Student: Which surface of the target, an amidohydrolase from a Chloroflexota bacterium, does this nanobody cover? Both chains are numbered sequentially, without an antibody numbering scheme.

Target: MVDEHRTRFVGIGCVDIGNPSPNAIVAQAVRAQQLGLLGVSFQPAFFGLDIDDRRLYPLYARAEDLGLIVAVHTGITYSRMHPIRHERPELLDQVACDFPDLRLIACHAGWPWATEFAAVARRHPTVYLEFGAIAPKYVARPGTGWDAMFGMMSNLLQDQILYGSDWPMMSPERAIAEWRQSGLSEASLSALLSANARRLFGLGPEV

Starting nanobody: QVQLQESGGGLVQPGGSLRLSCAASGTSGKVLLTGWYRQAPGKERELVASISRRGDLYYAESVEGRFTISRDNVKNTLYLQMNSLKPEDTAMYYCRDAETFSWGQGTQVTVSS

Predicted starting complex, target first:
């Protein structure tokens, strides 16, 4: 399996959703809880599965029941062999509607559908937008397709945005500096860079 | 911020019983106390017993039949009744809130060897 997305979700384990057995997929969430992990993650497009595929619903139900976070790749993938339709915003919206106590992370904040993923996050307080593998200056720059989401990051989405690393393409120091120069309010910068993650993941490791 | 306080640990002879409590406090919203974990010296932390959001129970094989987990959602308190204690049950016991992933400070259980 090609690991195209090495995210730094402390305490979140990758699950193999390619297994044809929903029970075997669910067992990985149970294992994550037994190990004391915070949640699970996967990328549906690599398996030809929609975010809201019925085969994933037992996993979502068990994760909600156990209080686990589910981090899902959203938006485009760098793999040209996997159609992007599997990771569209309305599919994540459907899961959030069906599992209102499930905390969901939209990895990479769902570009190119930034406006639509902002709407999903606005209507579902349990949905978080994570900005890993995205240069912060492009999120803040007009005309890049981030405009509506960026405009909401200082207000309506302040509590639902998560910093993600661009390592190794950009040092964390440079990425943080670009966020600080982005025009976000101080409250939203604090939330994005630290406070939201500490709240969502508990009192995890100090930076 | 949610604060978790475990209590009820202590020194006990093999075959004895203890009842652990974990009380959640703070001004935060949701609390979901779901599990007791333990860590013996030199070992990894392991899940001992859990109770899910909907009330489904899990017990580690080493404690099944001897331990009972329960939760009082009105008092925001999680309990672990530990019977027929063995020396291998000696560990620091921690509760966990699944909403914040907070851990308590732990309560020591020592079964005389």

Tutor: It covers helices and loops around the target's Gln34, Leu38, Asp65, Arg103 and Phe201. The binder's CDR2 loop gathers around Asp65, while CDR3 lies along Arg103 and Gly202. Nothing here has been made or tested; all structures and binding effects are predictions.

Student: Does lysine in place of the binder's Asp56 outperform the starting design?

Tutor: Yes, it is predicted to, and it becomes the baseline. Asp56 sits near the target's Asp65, so removing it plausibly eases repulsion. The lysine has its own like-charged neighbour, target Arg62, and the binder's Lys30 loses a salt bridge to target Asp101.

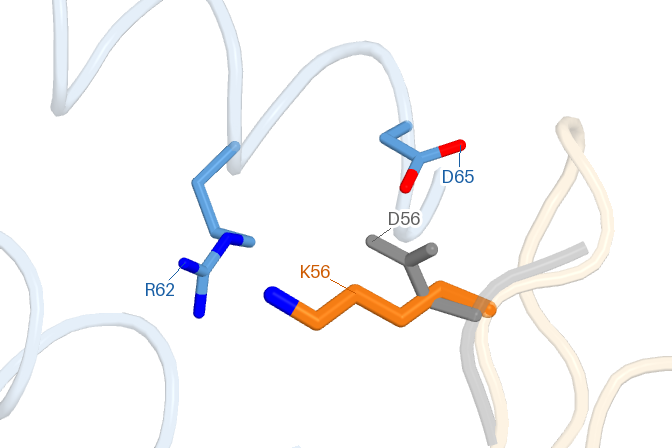
Lysine in place of Asp56 near Arg62 and Asp65, with the old side chain gray, the new one orange and target residues blue. In every panel, a dashed line is a polar contact in that particular model; the text follows the consensus of the predictions, so the two can differ.

Student: What is expected of glutamate in place of Tyr58 and isoleucine in place of Glu99?

Tutor: Probably diminished binding. Position 58 trades a hydrogen bond to target Gln34 for a salt bridge to Arg62, while position 99 keeps its backbone bond to target Arg103. These contacts don't explain the decline.

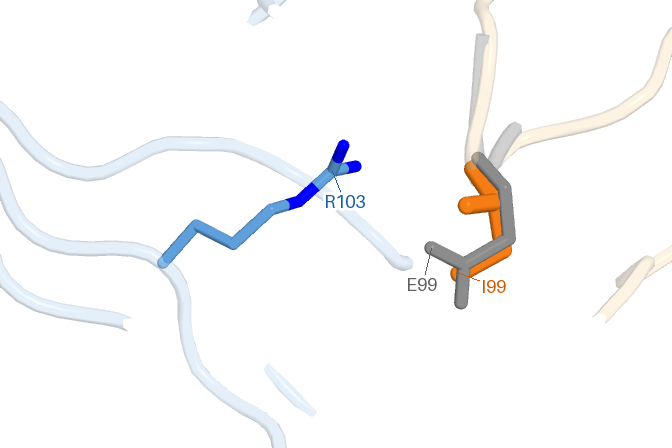
Isoleucine in place of Glu99, beside target Arg103.

Student: True or false: arginine in place of Ser50, isoleucine in place of Ser52 and proline in place of Arg96 would beat the baseline.

Tutor: False, the variant is predicted to underperform, and it binds in a different pose. Hydrogen bonds from Ser52 to target Asp65 and from Arg96 to the target's Gly36 backbone disappear. Ile52 now rests on target Leu38 and Leu203, and Pro96 on Pro205. Arg50, replacing a serine at the interface's edge, bonds to the Leu203 backbone but approaches the target's positive Arg198.

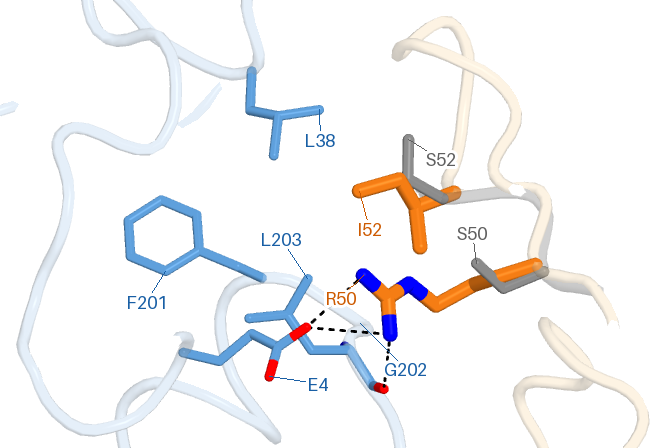
Isoleucine in place of Ser52 and arginine in place of Ser50 near target Leu38 and Leu203, with the old binder laid onto the new pose.

Student: Does asparagine in place of Ser50, with methionine in place of Ser52 and aspartate in place of Phe101, do better?

Tutor: No, predicted binding is far worse, with no reliable pose. The binder's Phe101 normally nestles against target Leu38, Ile69, Arg103 and Phe201. A charge may suit that largely greasy site poorly, but Ser52's hydrogen bond is also at stake.

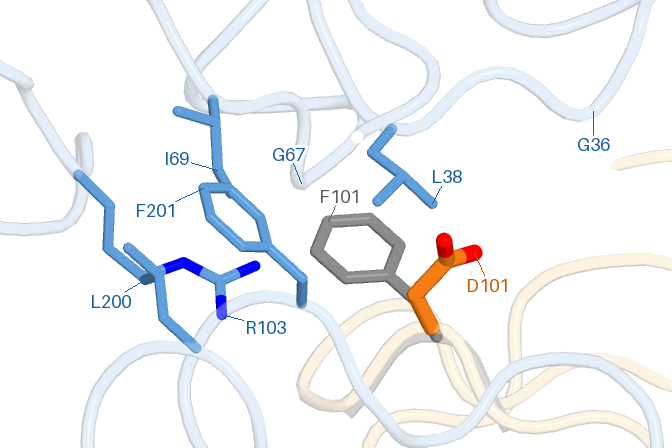
Aspartate in place of Phe101, laid onto the earlier pose near target Leu38, Ile69 and Phe201.

Student: What should I expect from isoleucine in place of Ser52 alone?

Tutor: Probably much weaker binding, and the model cannot place it confidently. Serine's small hydroxyl group bonds to target Asp65, which a branched hydrocarbon cannot do.

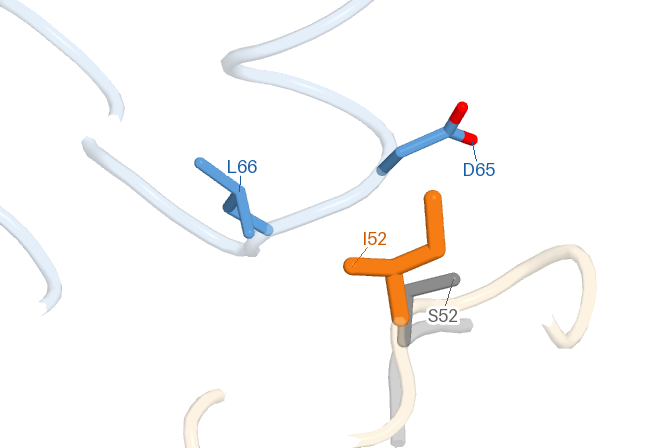
Isoleucine in place of Ser52, beside target Asp65 and Leu66.

Student: True or false: lysine in place of Ser52 would outperform the baseline.

Tutor: False, it is predicted to fall far behind, without a dependable pose. Lysine could in principle pair with target Asp65, so this position seems to need smallness as well as polarity.

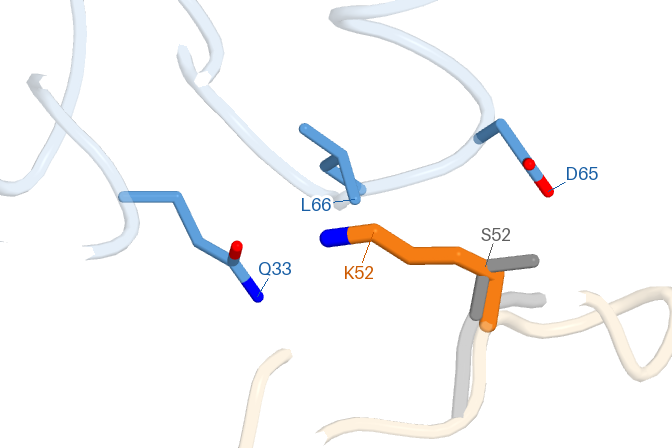
Lysine in place of Ser52, laid onto the earlier pose near target Gln33, Asp65 and Leu66.

Student: Does isoleucine in place of Phe101 bind better?

Tutor: No, the prediction is far worse and the pose uncertain. Hydrophobicity alone appears insufficient; a branched chain may fit poorly where the flat ring meets target Leu38 and Phe201.

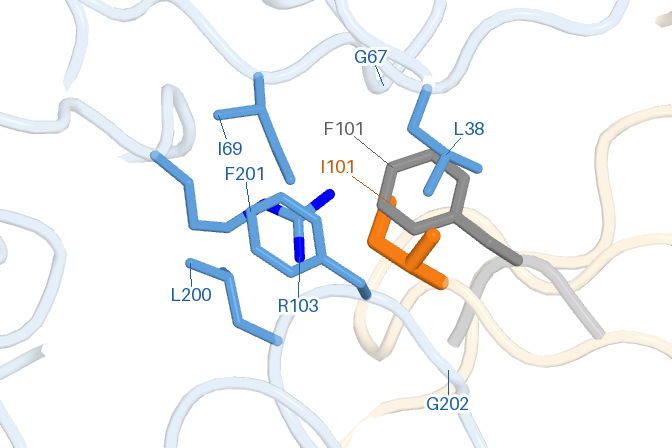
Isoleucine in place of Phe101, among target Leu38, Ile69 and Phe201.

Student: What is expected with aspartate in place of Ser52, isoleucine in place of Arg53 and serine in place of Arg96?

Tutor: Probably a steep loss, with no trustworthy pose. The binder's Arg53 normally bonds to the target's Glu64 backbone and lies against Asp65 and Asp101. Removing positive charge and adding negative beside this acidic patch could hurt, though the replacements cannot be separated.

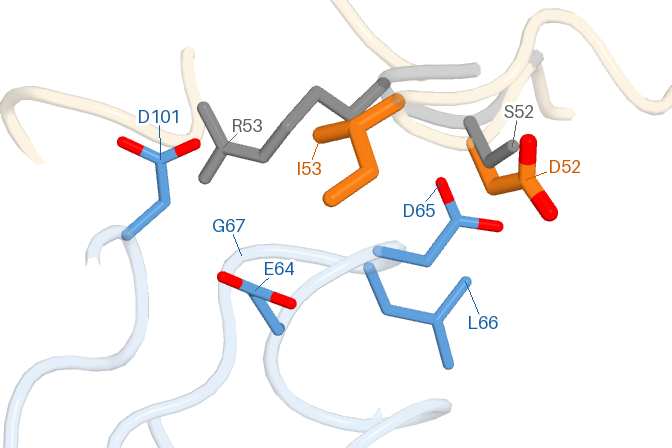
Isoleucine in place of Arg53 and aspartate in place of Ser52, laid onto the earlier pose near target Glu64, Asp65 and Asp101.

Student: True or false: arginine in place of Ser50, lysine in place of Arg54 and glutamine in place of Arg96 would improve binding.

Tutor: False, it is computed to be far weaker, and no clear pose emerges. Arg54's salt bridge to target Asp65 and Arg96's bond to Gly36 are both at risk, and a long residue at 50 may crowd the interface.

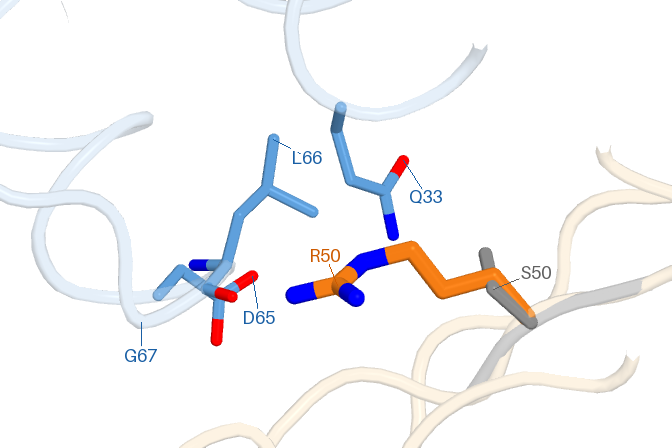
Arginine in place of Ser50, laid onto the earlier pose near target Gln33 and Leu66.

Student: Does valine in place of Glu99, with arginine in place of Thr100 and glutamine in place of Phe101, outperform the baseline?

Tutor: No, it is predicted to do far worse, with doubtful placement. Positions 99 and 100 hold target Arg103 and Gly202 through their backbones, so losing the ring's packing is a suspect, though unproven.

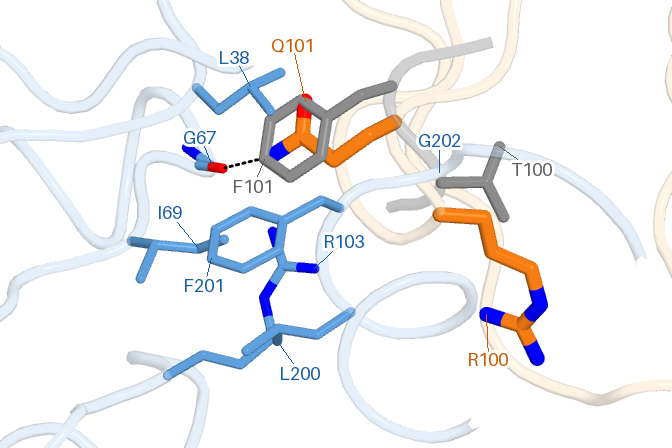
Glutamine in place of Phe101 and arginine in place of Thr100, near target Arg103, Phe201 and Gly202.

Student: What is the expected outcome of glutamate in place of Tyr58 with asparagine in place of Phe101?

Tutor: Probably improved binding, and both enter the baseline. Glu58 again swaps target Gln34 for a salt bridge to Arg62. Asn101 packs less widely than the ring, but still touches target Leu38 and hydrogen bonds to the Leu200 backbone, which may compensate. The binder's Lys30 regains its salt bridge, Arg96 bonds to the target's Leu37 backbone, and Ala98 meets target Gly67. Neither replacement can claim sole credit.

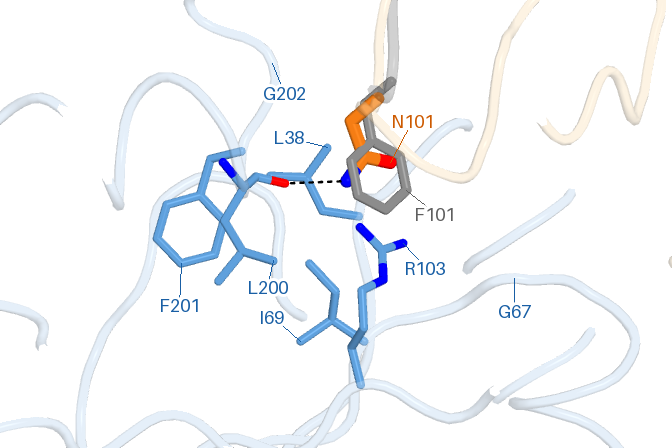
Asparagine in place of Phe101, near target Leu38, Leu200 and Phe201.

Student: True or false: histidine in place of Ser50 with lysine in place of Arg54 would outperform this baseline.

Tutor: False, it is predicted to underperform. His50 gains a hydrogen bond to target Gln33 and contact with Leu66. However, Lys54 lacks arginine's salt bridge to target Asp65, and the binder's Glu58 leaves Arg62 for Gln34. The lost charge pairs may outweigh the gains.

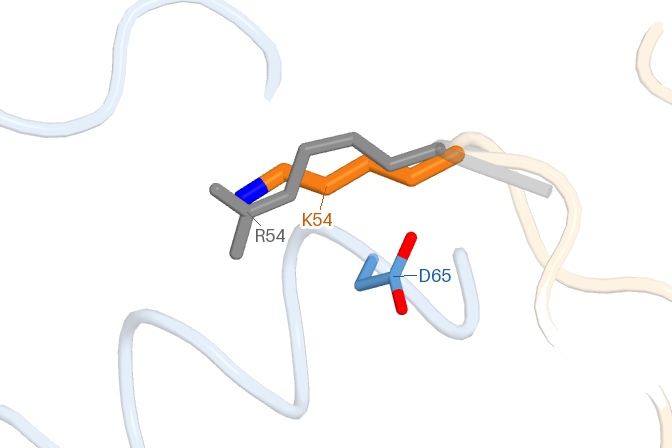
Lysine in place of Arg54, beside target Asp65.

Student: Does phenylalanine in place of Lys56, with lysine in place of Arg96 and phenylalanine in place of Thr100, bind better?

Tutor: Yes, by prediction, and all three carry forward. Phe56 only grazes target Asp65 but removes the like charge near Arg62. Phe100 keeps the backbone bond to target Gly202 and adds packing against Arg199. These plausibly offset Lys96's looser contact with target Gly36 and Leu37, and the loss of Lys30's salt bridge.

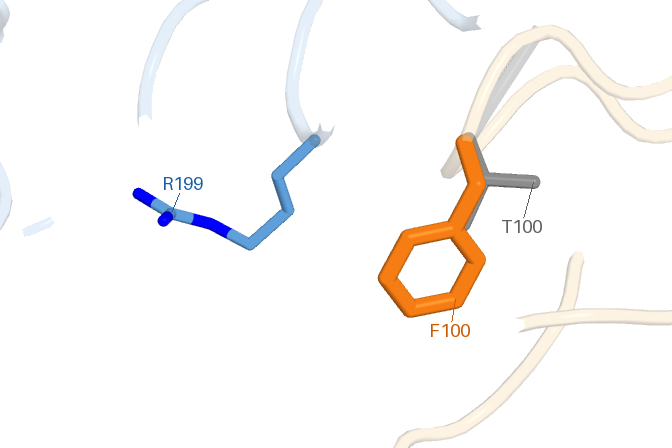
Phenylalanine in place of Thr100, beside target Arg199.

Student: What is expected from glutamine in place of Ser52 and tyrosine in place of Arg53?

Tutor: Probably far weaker binding, with no convincing pose. Both original residues grip target Asp65. Glutamine may be too long, and tyrosine lacks a positive charge for this acidic surface.

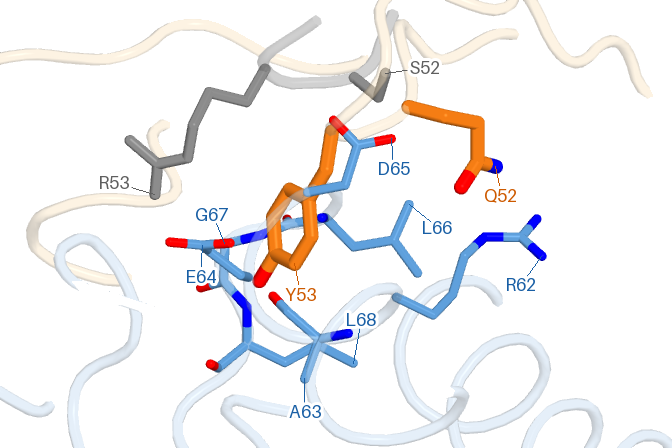
Tyrosine in place of Arg53 and glutamine in place of Ser52, laid onto the earlier pose near target Glu64 and Asp65.

Student: True or false: glycine in place of Arg54 with serine in place of Phe100 would beat the baseline.

Tutor: False, modelled binding weakens. Both keep their backbone bonds, and the binder's Lys96 gains bonds to target Gly36 and Leu37. But the salt bridge to target Asp65 and the packing on Arg199 vanish, suggesting that at least one matters.

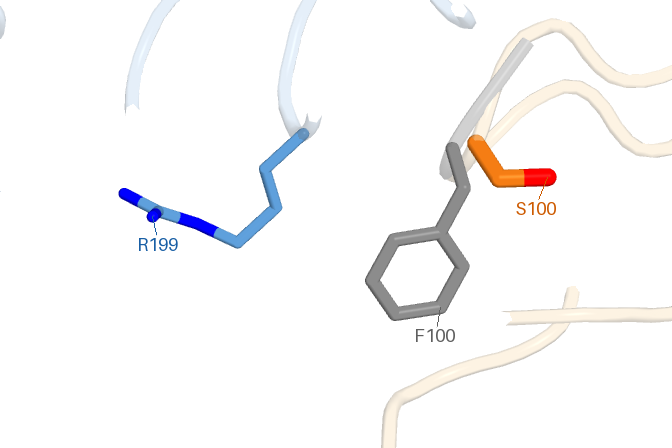
Serine in place of Phe100, beside target Arg199.

Student: Does threonine in place of Lys96, with tyrosine in place of Glu99 and valine in place of Asn101, outperform the baseline?

Tutor: No, it is predicted to be far worse, and its position is unresolved. Lys96 contributes little contact and Glu99 binds through its backbone, whereas valine cannot reproduce asparagine's side-chain hydrogen bonding near target Leu200.

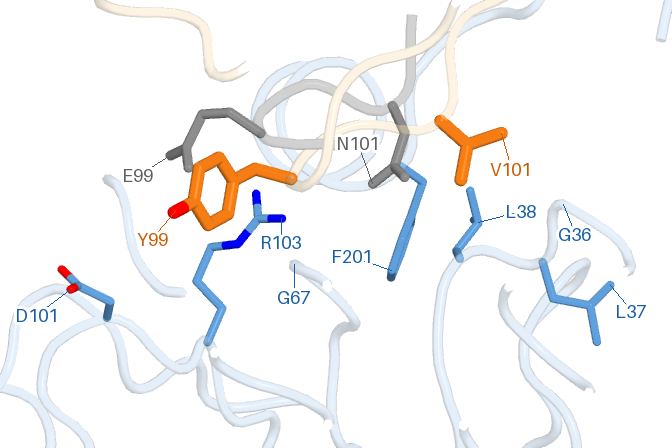
Valine in place of Asn101 and tyrosine in place of Glu99, laid onto the earlier pose near target Leu38, Arg103 and Phe201.

Student: What should I expect from valine in place of Asn101 alone?

Tutor: Probably a large drop, again without a reliable pose, so valine alone could account for the previous result. Like isoleucine, it branches next to the backbone, a shape this site seems to reject.

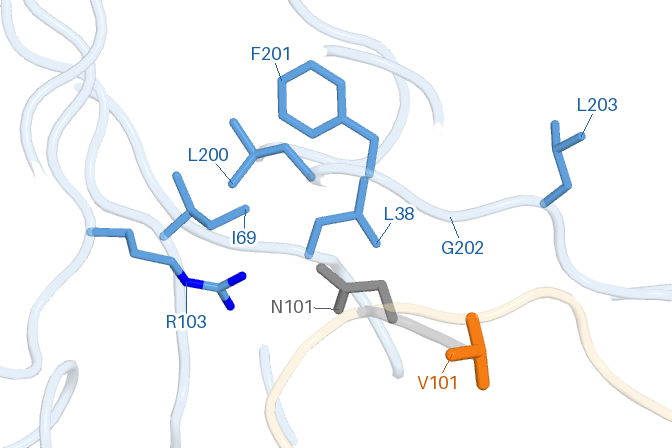
Valine in place of Asn101, laid onto the earlier pose near target Leu38, Leu200 and Phe201.

Student: Which design is best overall?

Tutor: The one with Phe56, Glu58, Lys96, Phe100 and Asn101. It is predicted to bind far better than the start, with a confidently modelled interface.

Final nanobody: QVQLQESGGGLVQPGGSLRLSCAASGTSGKVLLTGWYRQAPGKERELVASISRRGFLEYAESVEGRFTISRDNVKNTLYLQMNSLKPEDTAMYYCKDAEFNSWGQGTQVTVSS

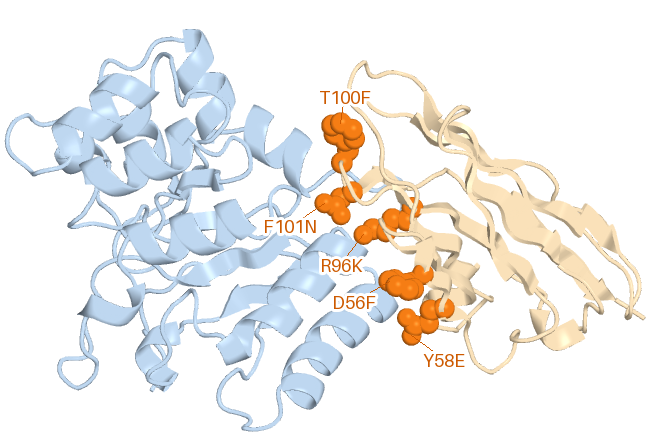
The final complex, with the target pale blue, the binder pale orange and side chains that differ from the start as orange spheres.

Student: So what does this target want from a binder?

Tutor: The predictions favor a small, polar Ser52 and arginines at 53 and 54 around target Asp65, with no negative charge at 56. In CDR3, they favor backbone bonds to target Arg103 and Gly202, an aromatic ring at 100 against Arg199, and phenylalanine or asparagine at 101. The asparagine is supported only alongside Glu58, which pairs with target Arg62. The binder's framework residues Tyr37, Leu47 and Trp103 cover the target's Gln33 to Gly36 stretch. Avoid larger residues at 52 and valine or isoleucine at 101, and be wary of enlarging Ser50 or surrendering Arg54's salt bridge.